A binder for this site on Gem-associated protein 7 from Spizellomyces faces a mixed chemical problem. The target presents nonpolar and aromatic side chains (leucine, valine, proline, tyrosine) along strands and loops, with charged groups and exposed backbone among them. Covering the nonpolar surface must be balanced against giving the polar groups partners.

Target sequence: MDITADLRGKLREQSLRFWLGITDRTPEASLHLYDRNVVTGKLRGTDSTAELFNIRDLKTPVGIYPEAQVRSGDVRYLTIEL

Starting nanobody (VHH): QVQLQESGGGLEQAGDSLRLSCAASGLTSSNYAMGWFRQAPGKEREFVAYISGGGSIMYYTNSVKGRFTISRDNAKNTVYLQMNSLKPEDTAVYYCARSRGRFGLDDDSYYYYWGQGTQVTVSS

This is the structural model for those sequences.
């Protein structure tokens, strides 16, 4: 048995369950960007390559974007209110 | 003074792709939000796409989501609009605009530097 393949399958299932929960609940999140900006909104999910976060009602200093994309590589960390 | 010059417009058929460029000259625009707007004949100018200063945040009007992608190359002081799956409804003069800060909105009042526009025509 290839233990590495089994571990990858378990990690993939855990990732899918997490994002299905996020898609269903759209929890409030704070995204801490590398340029020291913090933006907040309802986390809806990510794209298939995990390069973008989809955020509903993204709050910025100048206003709210009903649906915005944030480049995941520019997010230092995020916090999710569950 | 900031000068914006759009390029890449042309005549395309429905389903085709086209890439617009917006080159900024004068001051460096990398820390400023940039937007694309368009105006079809007889209609008001409408928002198309937005990219924040630095390029981290993108926002699109609903009619172009999934078809258009905004990006920027700060080394070239240039913003791009990749337009895929073109439709006749996309026919318009496309304008590039720069805001006064790192963030902007989907309202043209947030942008005070504007290019001259580039014509995109999509035939069915």
């Amino acid at each position: 048995m290839d233990i590495t393949a089994d571990l990858r399958g378990k990690l993939r299932e855990q990732s899918l369950r997490f994002w299905l929960g996020i898609t269903d609940r759209t929890p409030e999140a704070s995204l801490h960007l590398y340029d020291r900006n913090v933006v907040t909104g309802k986390l809806r999910g990510t794209d298939s390559t995990a390069e973008l976060f989809n955020i509903r009602d993204l709050k910025t200093p100048v206003g709210i974007y009903p649906e915005a994309q944030v480049r995941s590589g520019d997010v230092r960390y995020l916090t999710i209110e569950l | 003074q900031v000068q914006l010059q759009e390029s890449g417009g042309g005549l395309e058929q429905a389903g085709d792709s086209l890439r617009l460029s917006c080159a900024a000259s004068g001051l460096t625009s990398s820390n400023y939000a940039m937007g694309w707007f368009r105006q079809a004949p007889g209609k008001e100018r409408e928002f198309v796409a937005y990219i924040s200063g630095g390029g981290s945040i993108m926002y699109y009007t609903n009619s172009v989501k999934g078809r258009f992608t905004i990006s920027r190359d700060n080394a070239k002081n240039t913003v791009y609009l990749q337009m895929n799956s073109l439709k006749p409804e996309d026919t318009a003069v496309y304008y590039c605009a720069r805001s006064r800060g790192r963030f902007g909105l989907d309202d043209d009042s947030y942008y005070y530097y504007w290019g001259q526009g580039t014509q995109v025509t999509v035939s069915s």

Every structure and binding effect described here is a computed prediction, and nothing has been measured. Residues are numbered sequentially along each chain, not by an antibody scheme.

The nanobody begins with CDR2 lying along a target strand and CDR3 against the target's loop around P61 and V62. Each step makes one swap in the binder and compares it with the baseline, the best design so far. Only a swap that improves on the baseline is carried forward.

## Glutamine at 58

What does M58Q, in CDR2, do? Predicted binding is reduced, and the baseline stands. M58 forms a backbone-to-backbone hydrogen bond with the target's Q69. Glutamine could in principle do the same, but the variant has no reliable modelled placement, so the contacts cannot explain the loss.

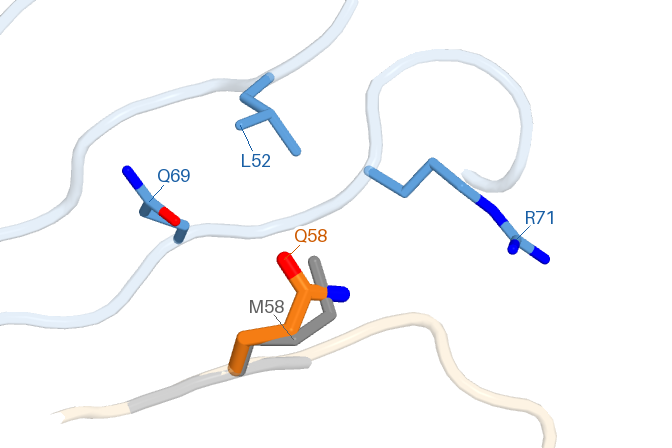
M58Q beside target residues L52, Q69 and R71, with the old side chain gray, the new one orange and the target's residues blue. Here and below, any dashes link polar atoms that lie close in one sampled model; the description keeps to bonds found in a majority of the models.

## Phenylalanine at 57

How does the neighboring swap I57F fare? It greatly reduces predicted binding and is dropped. I57 nestles against the target's L58 and Y65, whereas the phenylalanine variant cannot be positioned with confidence. Both side chains are hydrophobic, so the likely difficulty is fitting a broad, rigid ring where a compact branched group sits.

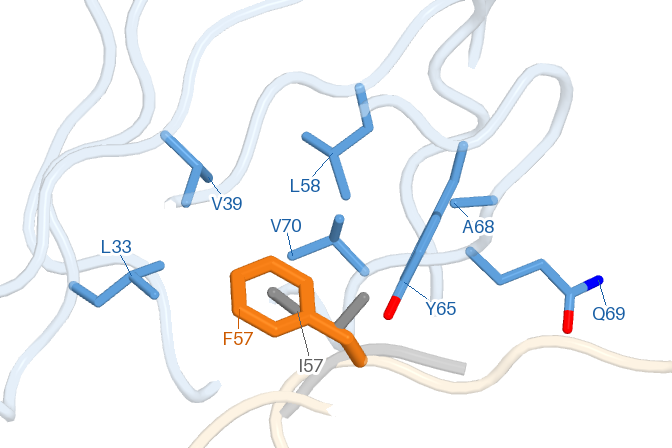
I57F among target residues L33, V39, L58, Y65, A68, Q69 and V70.

## Proline at 103

What follows from F103P, in CDR3? Predicted binding is sharply reduced, so phenylalanine stays. Its ring rests against the target's N37, T60, P61 and V62. Proline offers much less surface and constrains the backbone. Either could matter, but with no trustworthy bound arrangement for the variant, the two cannot be separated.

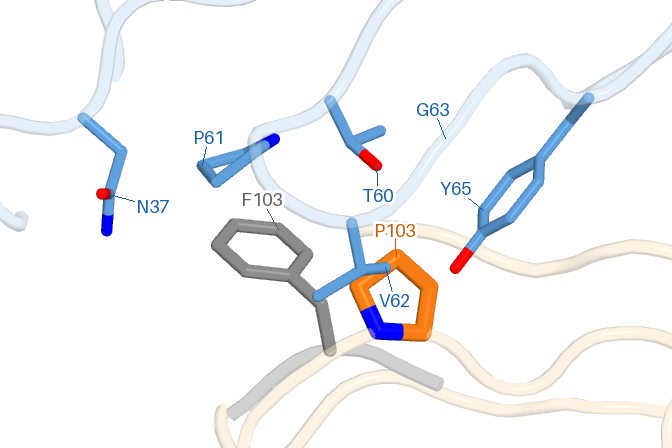
F103P, laid onto the earlier design's pose, with target residues N37, T60, P61, V62, G63 and Y65.

## Alanine at 104

What is the effect of G104A, one position along CDR3? Predicted binding is improved, and this becomes the baseline. Glycine and alanine both hydrogen-bond through their backbone to the target's Y65, so no new contact accounts for the gain. Alanine allows fewer backbone conformations and may help hold the loop in its bound shape.

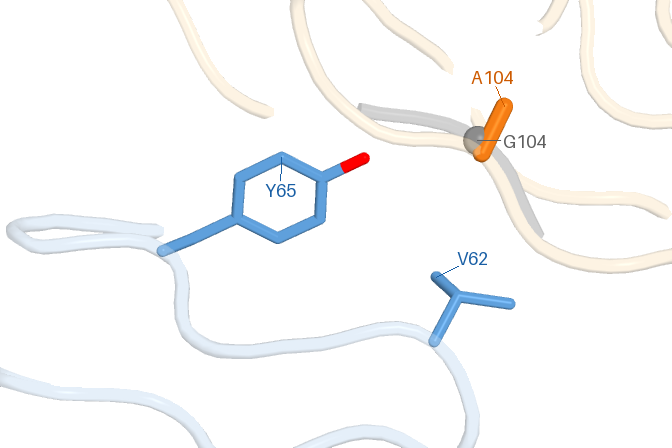
G104A next to target residues V62 and Y65.

## Leucine at 50

Where does Y50L, in CDR2, leave the design? It improves predicted binding, and leucine joins A104 in the baseline. Y50 hydrogen-bonds to the target's Y65 in the starting model, but once A104 is present it only leans against that residue. Leucine keeps the nonpolar contact, and its smaller side chain may fit more comfortably beside the ring.

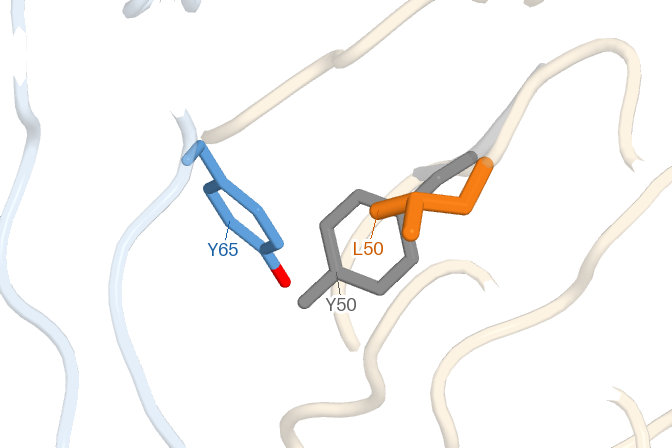
Y50L alongside the target's Y65.

## Threonine at 56

Does the CDR2 swap S56T matter? Predicted binding is essentially unchanged, and serine is retained. Both residues pair backbones with the target's R71, and both touch and hydrogen-bond to its D74. Threonine also reaches the target's L33, while the binder's I57 loses a contact it makes in this baseline with target V39. These small changes may offset each other.

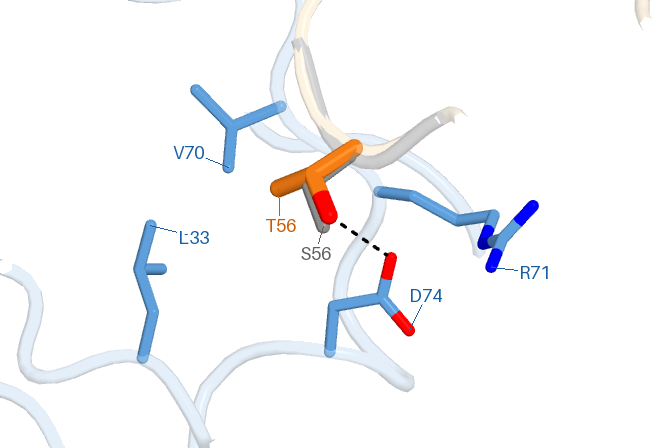
S56T with target residues L33, V70, R71 and D74.

## Lysine at 102

What comes of R102K, in CDR3? The swap leaves predicted binding about level, so the baseline keeps arginine. Either side chain lies against the target's D35 and forms a salt bridge with it. A positive charge on a long, flexible arm appears sufficient, without arginine's particular geometry.

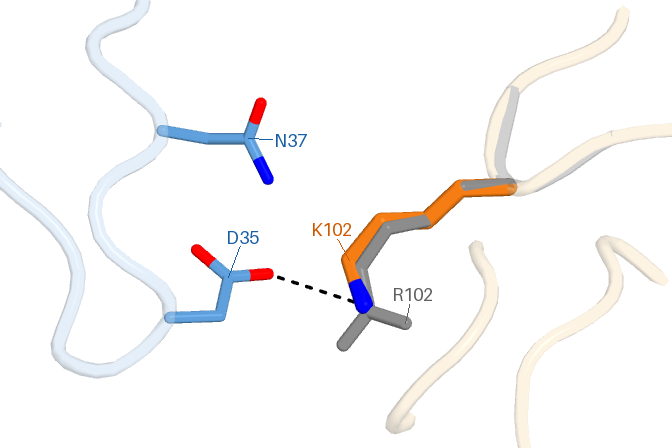
R102K near target residues D35 and N37.

## Methionine at 105

How does the design respond to L105M, also in CDR3? Predicted binding is improved, and the baseline now carries L50, A104 and M105. Methionine covers the same target residues as leucine: V62, G63 and Y65. The partners alone do not explain the gain, though an unbranched, flexible chain may follow this surface more closely.

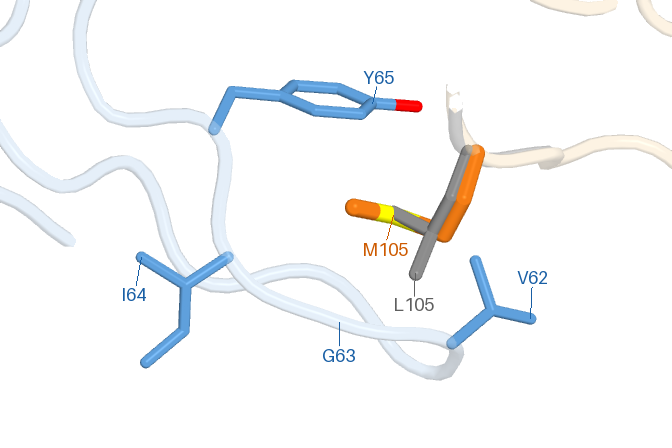
L105M against target residues V62, G63, I64 and Y65.

## Asparagine at 59

What happens with Y59N, in CDR2? Predicted binding is reduced, and the swap is set aside. Tyrosine spreads across the target's Y65, P66 and E67. Asparagine still touches Y65 and gains a hydrogen bond to the E67 backbone, but gives up the packing against P66 and E67. The new bond apparently does not repay the lost ring surface.

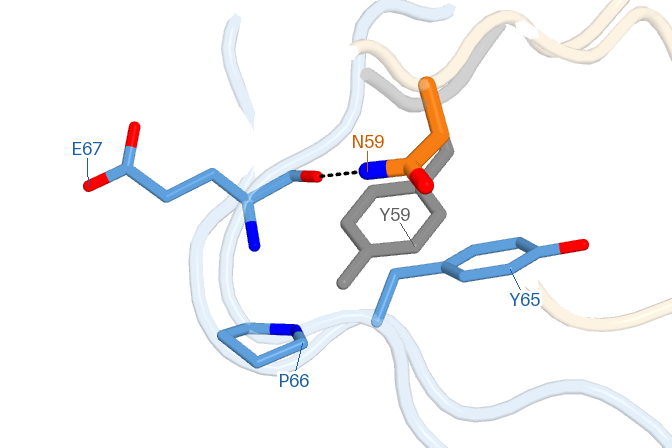
Y59N with target residues Y65, P66 and E67.

## Tyrosine at 50

What if L50Y restores the original residue, now with M105 present? This reduces predicted binding, so leucine remains. Both side chains contact the target's Y65, and tyrosine adds a hydrogen bond to it. Leucine is thus preferred in two backgrounds, which suggests that fit matters more here than that bond. A hydroxyl must shed water to bond at an interface, so its net benefit can be small.

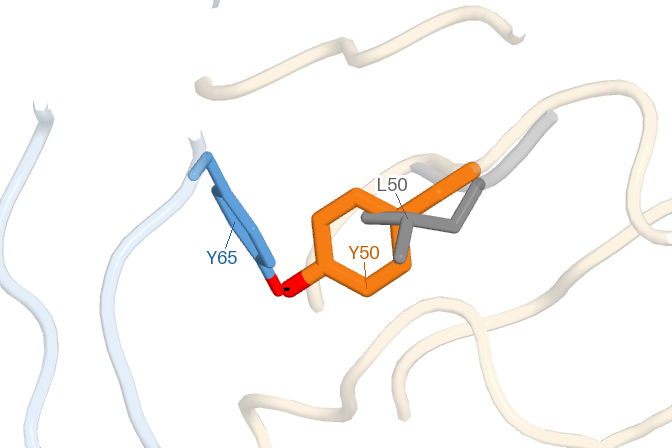
L50Y beside the target's Y65.

## Tyrosine at 103

How does F103Y compare with the baseline? Predicted binding is much the same, and the swap is not adopted. Tyrosine meets the target's N37, T60, P61 and V62 just as phenylalanine does, and its hydroxyl gains no hydrogen bond to the target. The shared aromatic ring seems to do the work.

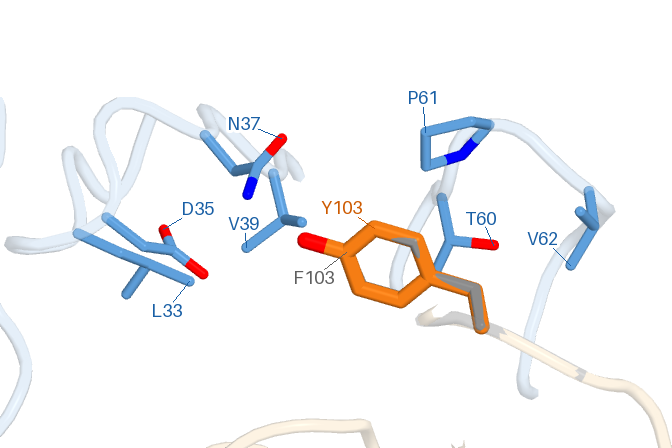
F103Y amid target residues L33, D35, N37, V39, T60, P61 and V62.

## Serine at 110

Does Y110S, further along CDR3, make a difference? Predicted binding is effectively unchanged, as is the baseline. Y110 only grazes the target's V62, and serine makes no lasting contact with the target. Losing a whole ring with so little effect suggests that this position is peripheral.

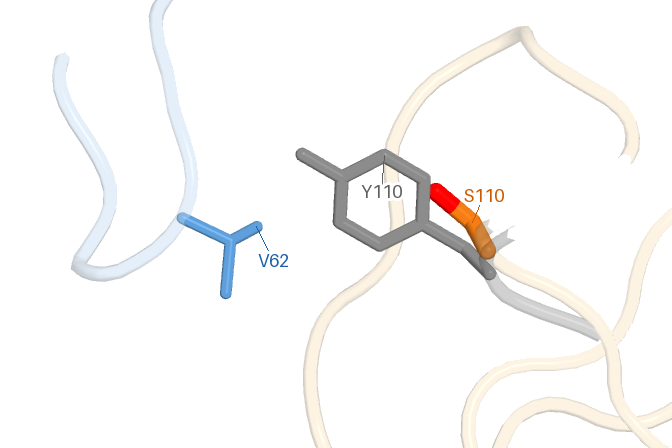
Y110S near the target's V62.

## Tyrosine at 57

What does I57Y bring to CDR2? A large reduction in predicted binding results, and isoleucine stays. I57 sits against the target's V39, L58 and Y65. Tyrosine keeps V39 and L58 and reaches L33 and V70, but loses Y65, while the binder's F103 parts from target N37. Together with I57F, this suggests that a ring is too bulky here and disturbs the surrounding fit, even when it finds new neighbors.

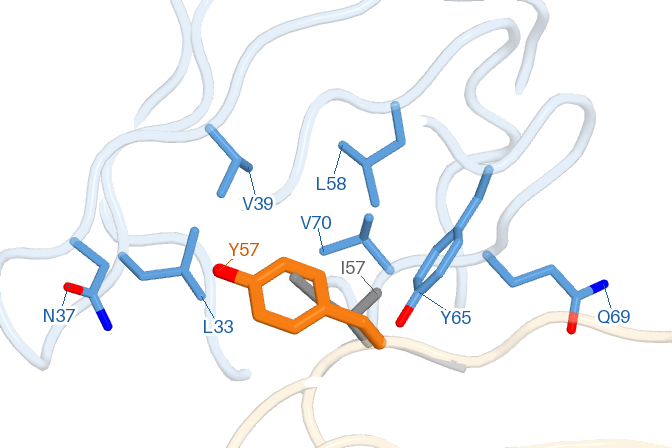
I57Y among target residues L33, N37, V39, L58, Y65, Q69 and V70.

## Phenylalanine at 59

What is the result of Y59F? Predicted binding holds roughly steady, and the baseline keeps tyrosine. Phenylalanine preserves the contacts with the target's Y65, P66 and E67. Read alongside Y59N, this indicates that the ring is the useful part and the hydroxyl is dispensable.

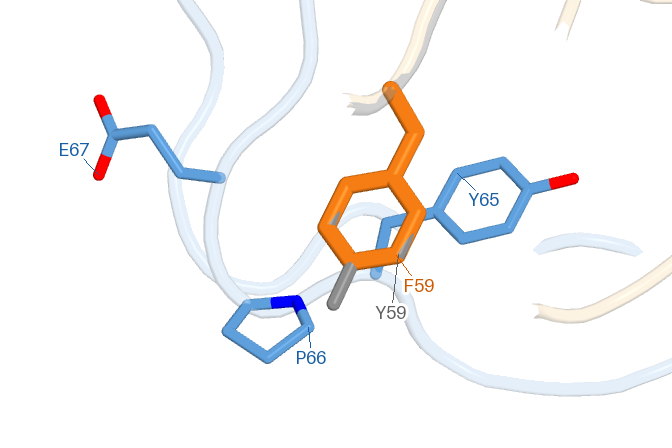
Y59F against target residues Y65, P66 and E67.

## Serine at 104

How does A104S turn out? It leaves predicted binding about where it is, so alanine is retained. The backbone hydrogen bond to the target's Y65 persists, although the binder's Y59 slips away from target E67. Serine, like alanine, restricts the backbone more than glycine does, consistent with a small side chain steadying the loop.

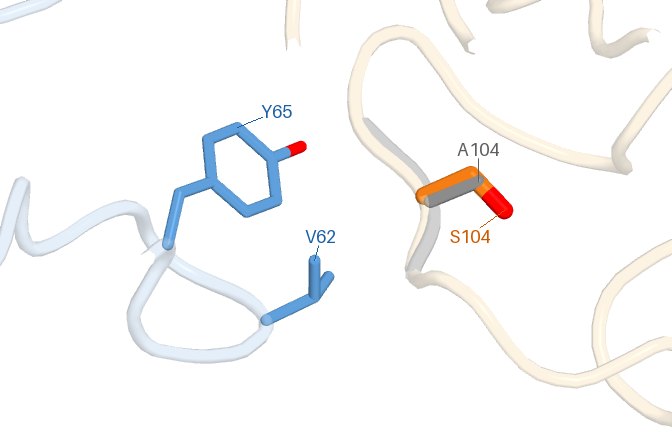
A104S next to target residues V62 and Y65.

## Arginine at 103

What does F103R do to the design? Predicted binding is greatly reduced, and the baseline stands. Phenylalanine's contacts with the target's N37, T60, P61 and V62 have no dependable counterpart, because the variant's placement is uncertain. Arginine is large but charged and flexible, and plausibly a poor substitute for a ring on this uncharged patch.

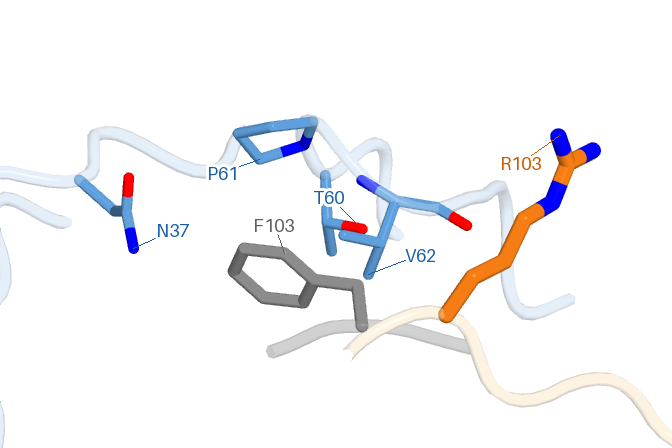
F103R with target residues N37, T60, P61 and V62.

## Glutamate at 58

How does M58E perform in CDR2? It reduces predicted binding and is not kept. In this baseline, M58 both pairs backbones with the target's Q69 and rests against that residue. Glutamate keeps the backbone bond and adds a salt bridge to target R71, but loses the packing. Since glutamine also does worse, methionine's nonpolar character may be worth more here than a polar or charged tip.

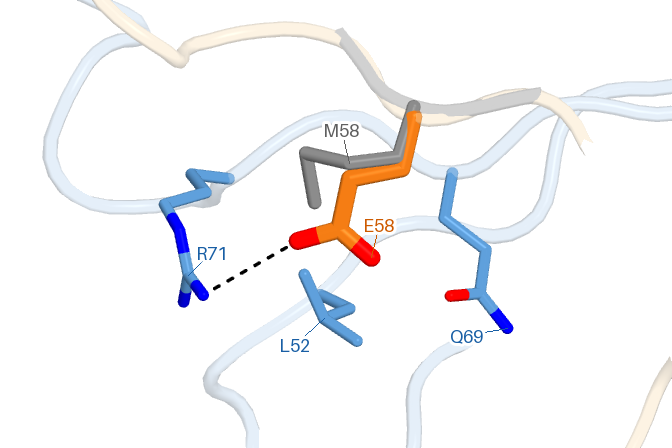
M58E beside target residues L52, Q69 and R71.

## What this target wants

The best design overall combines G104A, Y50L and L105M. Its predicted binding is greatly improved over the start, and its interface is modelled with confidence.

Final nanobody: QVQLQESGGGLEQAGDSLRLSCAASGLTSSNYAMGWFRQAPGKEREFVALISGGGSIMYYTNSVKGRFTISRDNAKNTVYLQMNSLKPEDTAVYYCARSRGRFAMDDDSYYYYWGQGTQVTVSS

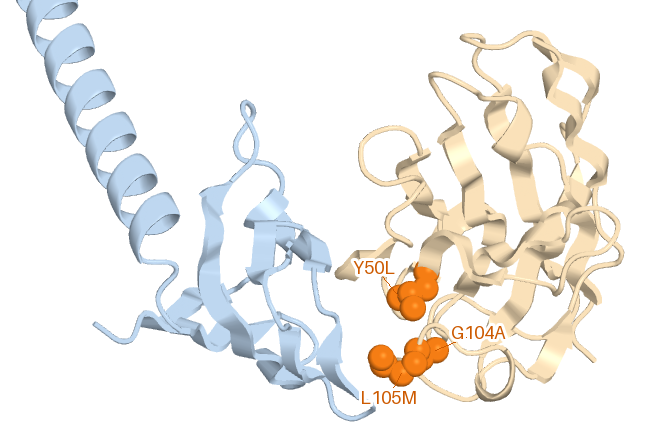
The whole final complex, with the target pale blue, the binder pale orange and the side chains that differ from the start as orange spheres.

The predictions favor a close, largely nonpolar fit around the target's Y65, which binder positions 50, 57, 59, 104 and 105 all contact. They prefer leucine to tyrosine at 50, isoleucine to aromatic rings at 57, and methionine to leucine at 105. Position 104 does best with a small side chain, alanine or serine, while its backbone bonds to Y65. Positions 59 and 103 want aromatic rings, with phenylalanine and tyrosine about equal.

Polar contacts complete the modelled interface. Binder positions 56 and 58 pair backbones with the target's R71 and Q69, with methionine favored at 58. Serine or threonine at 56 bonds to target D74, and arginine or lysine at 102 meets target D35. Position 110 appears to contribute little.

The predictions argue against rings at 57, proline or arginine at 103, asparagine at 59, and glutamine or glutamate at 58. On this surface, they favor preserving well-fitted packing over trading it for an extra hydrogen bond or salt bridge.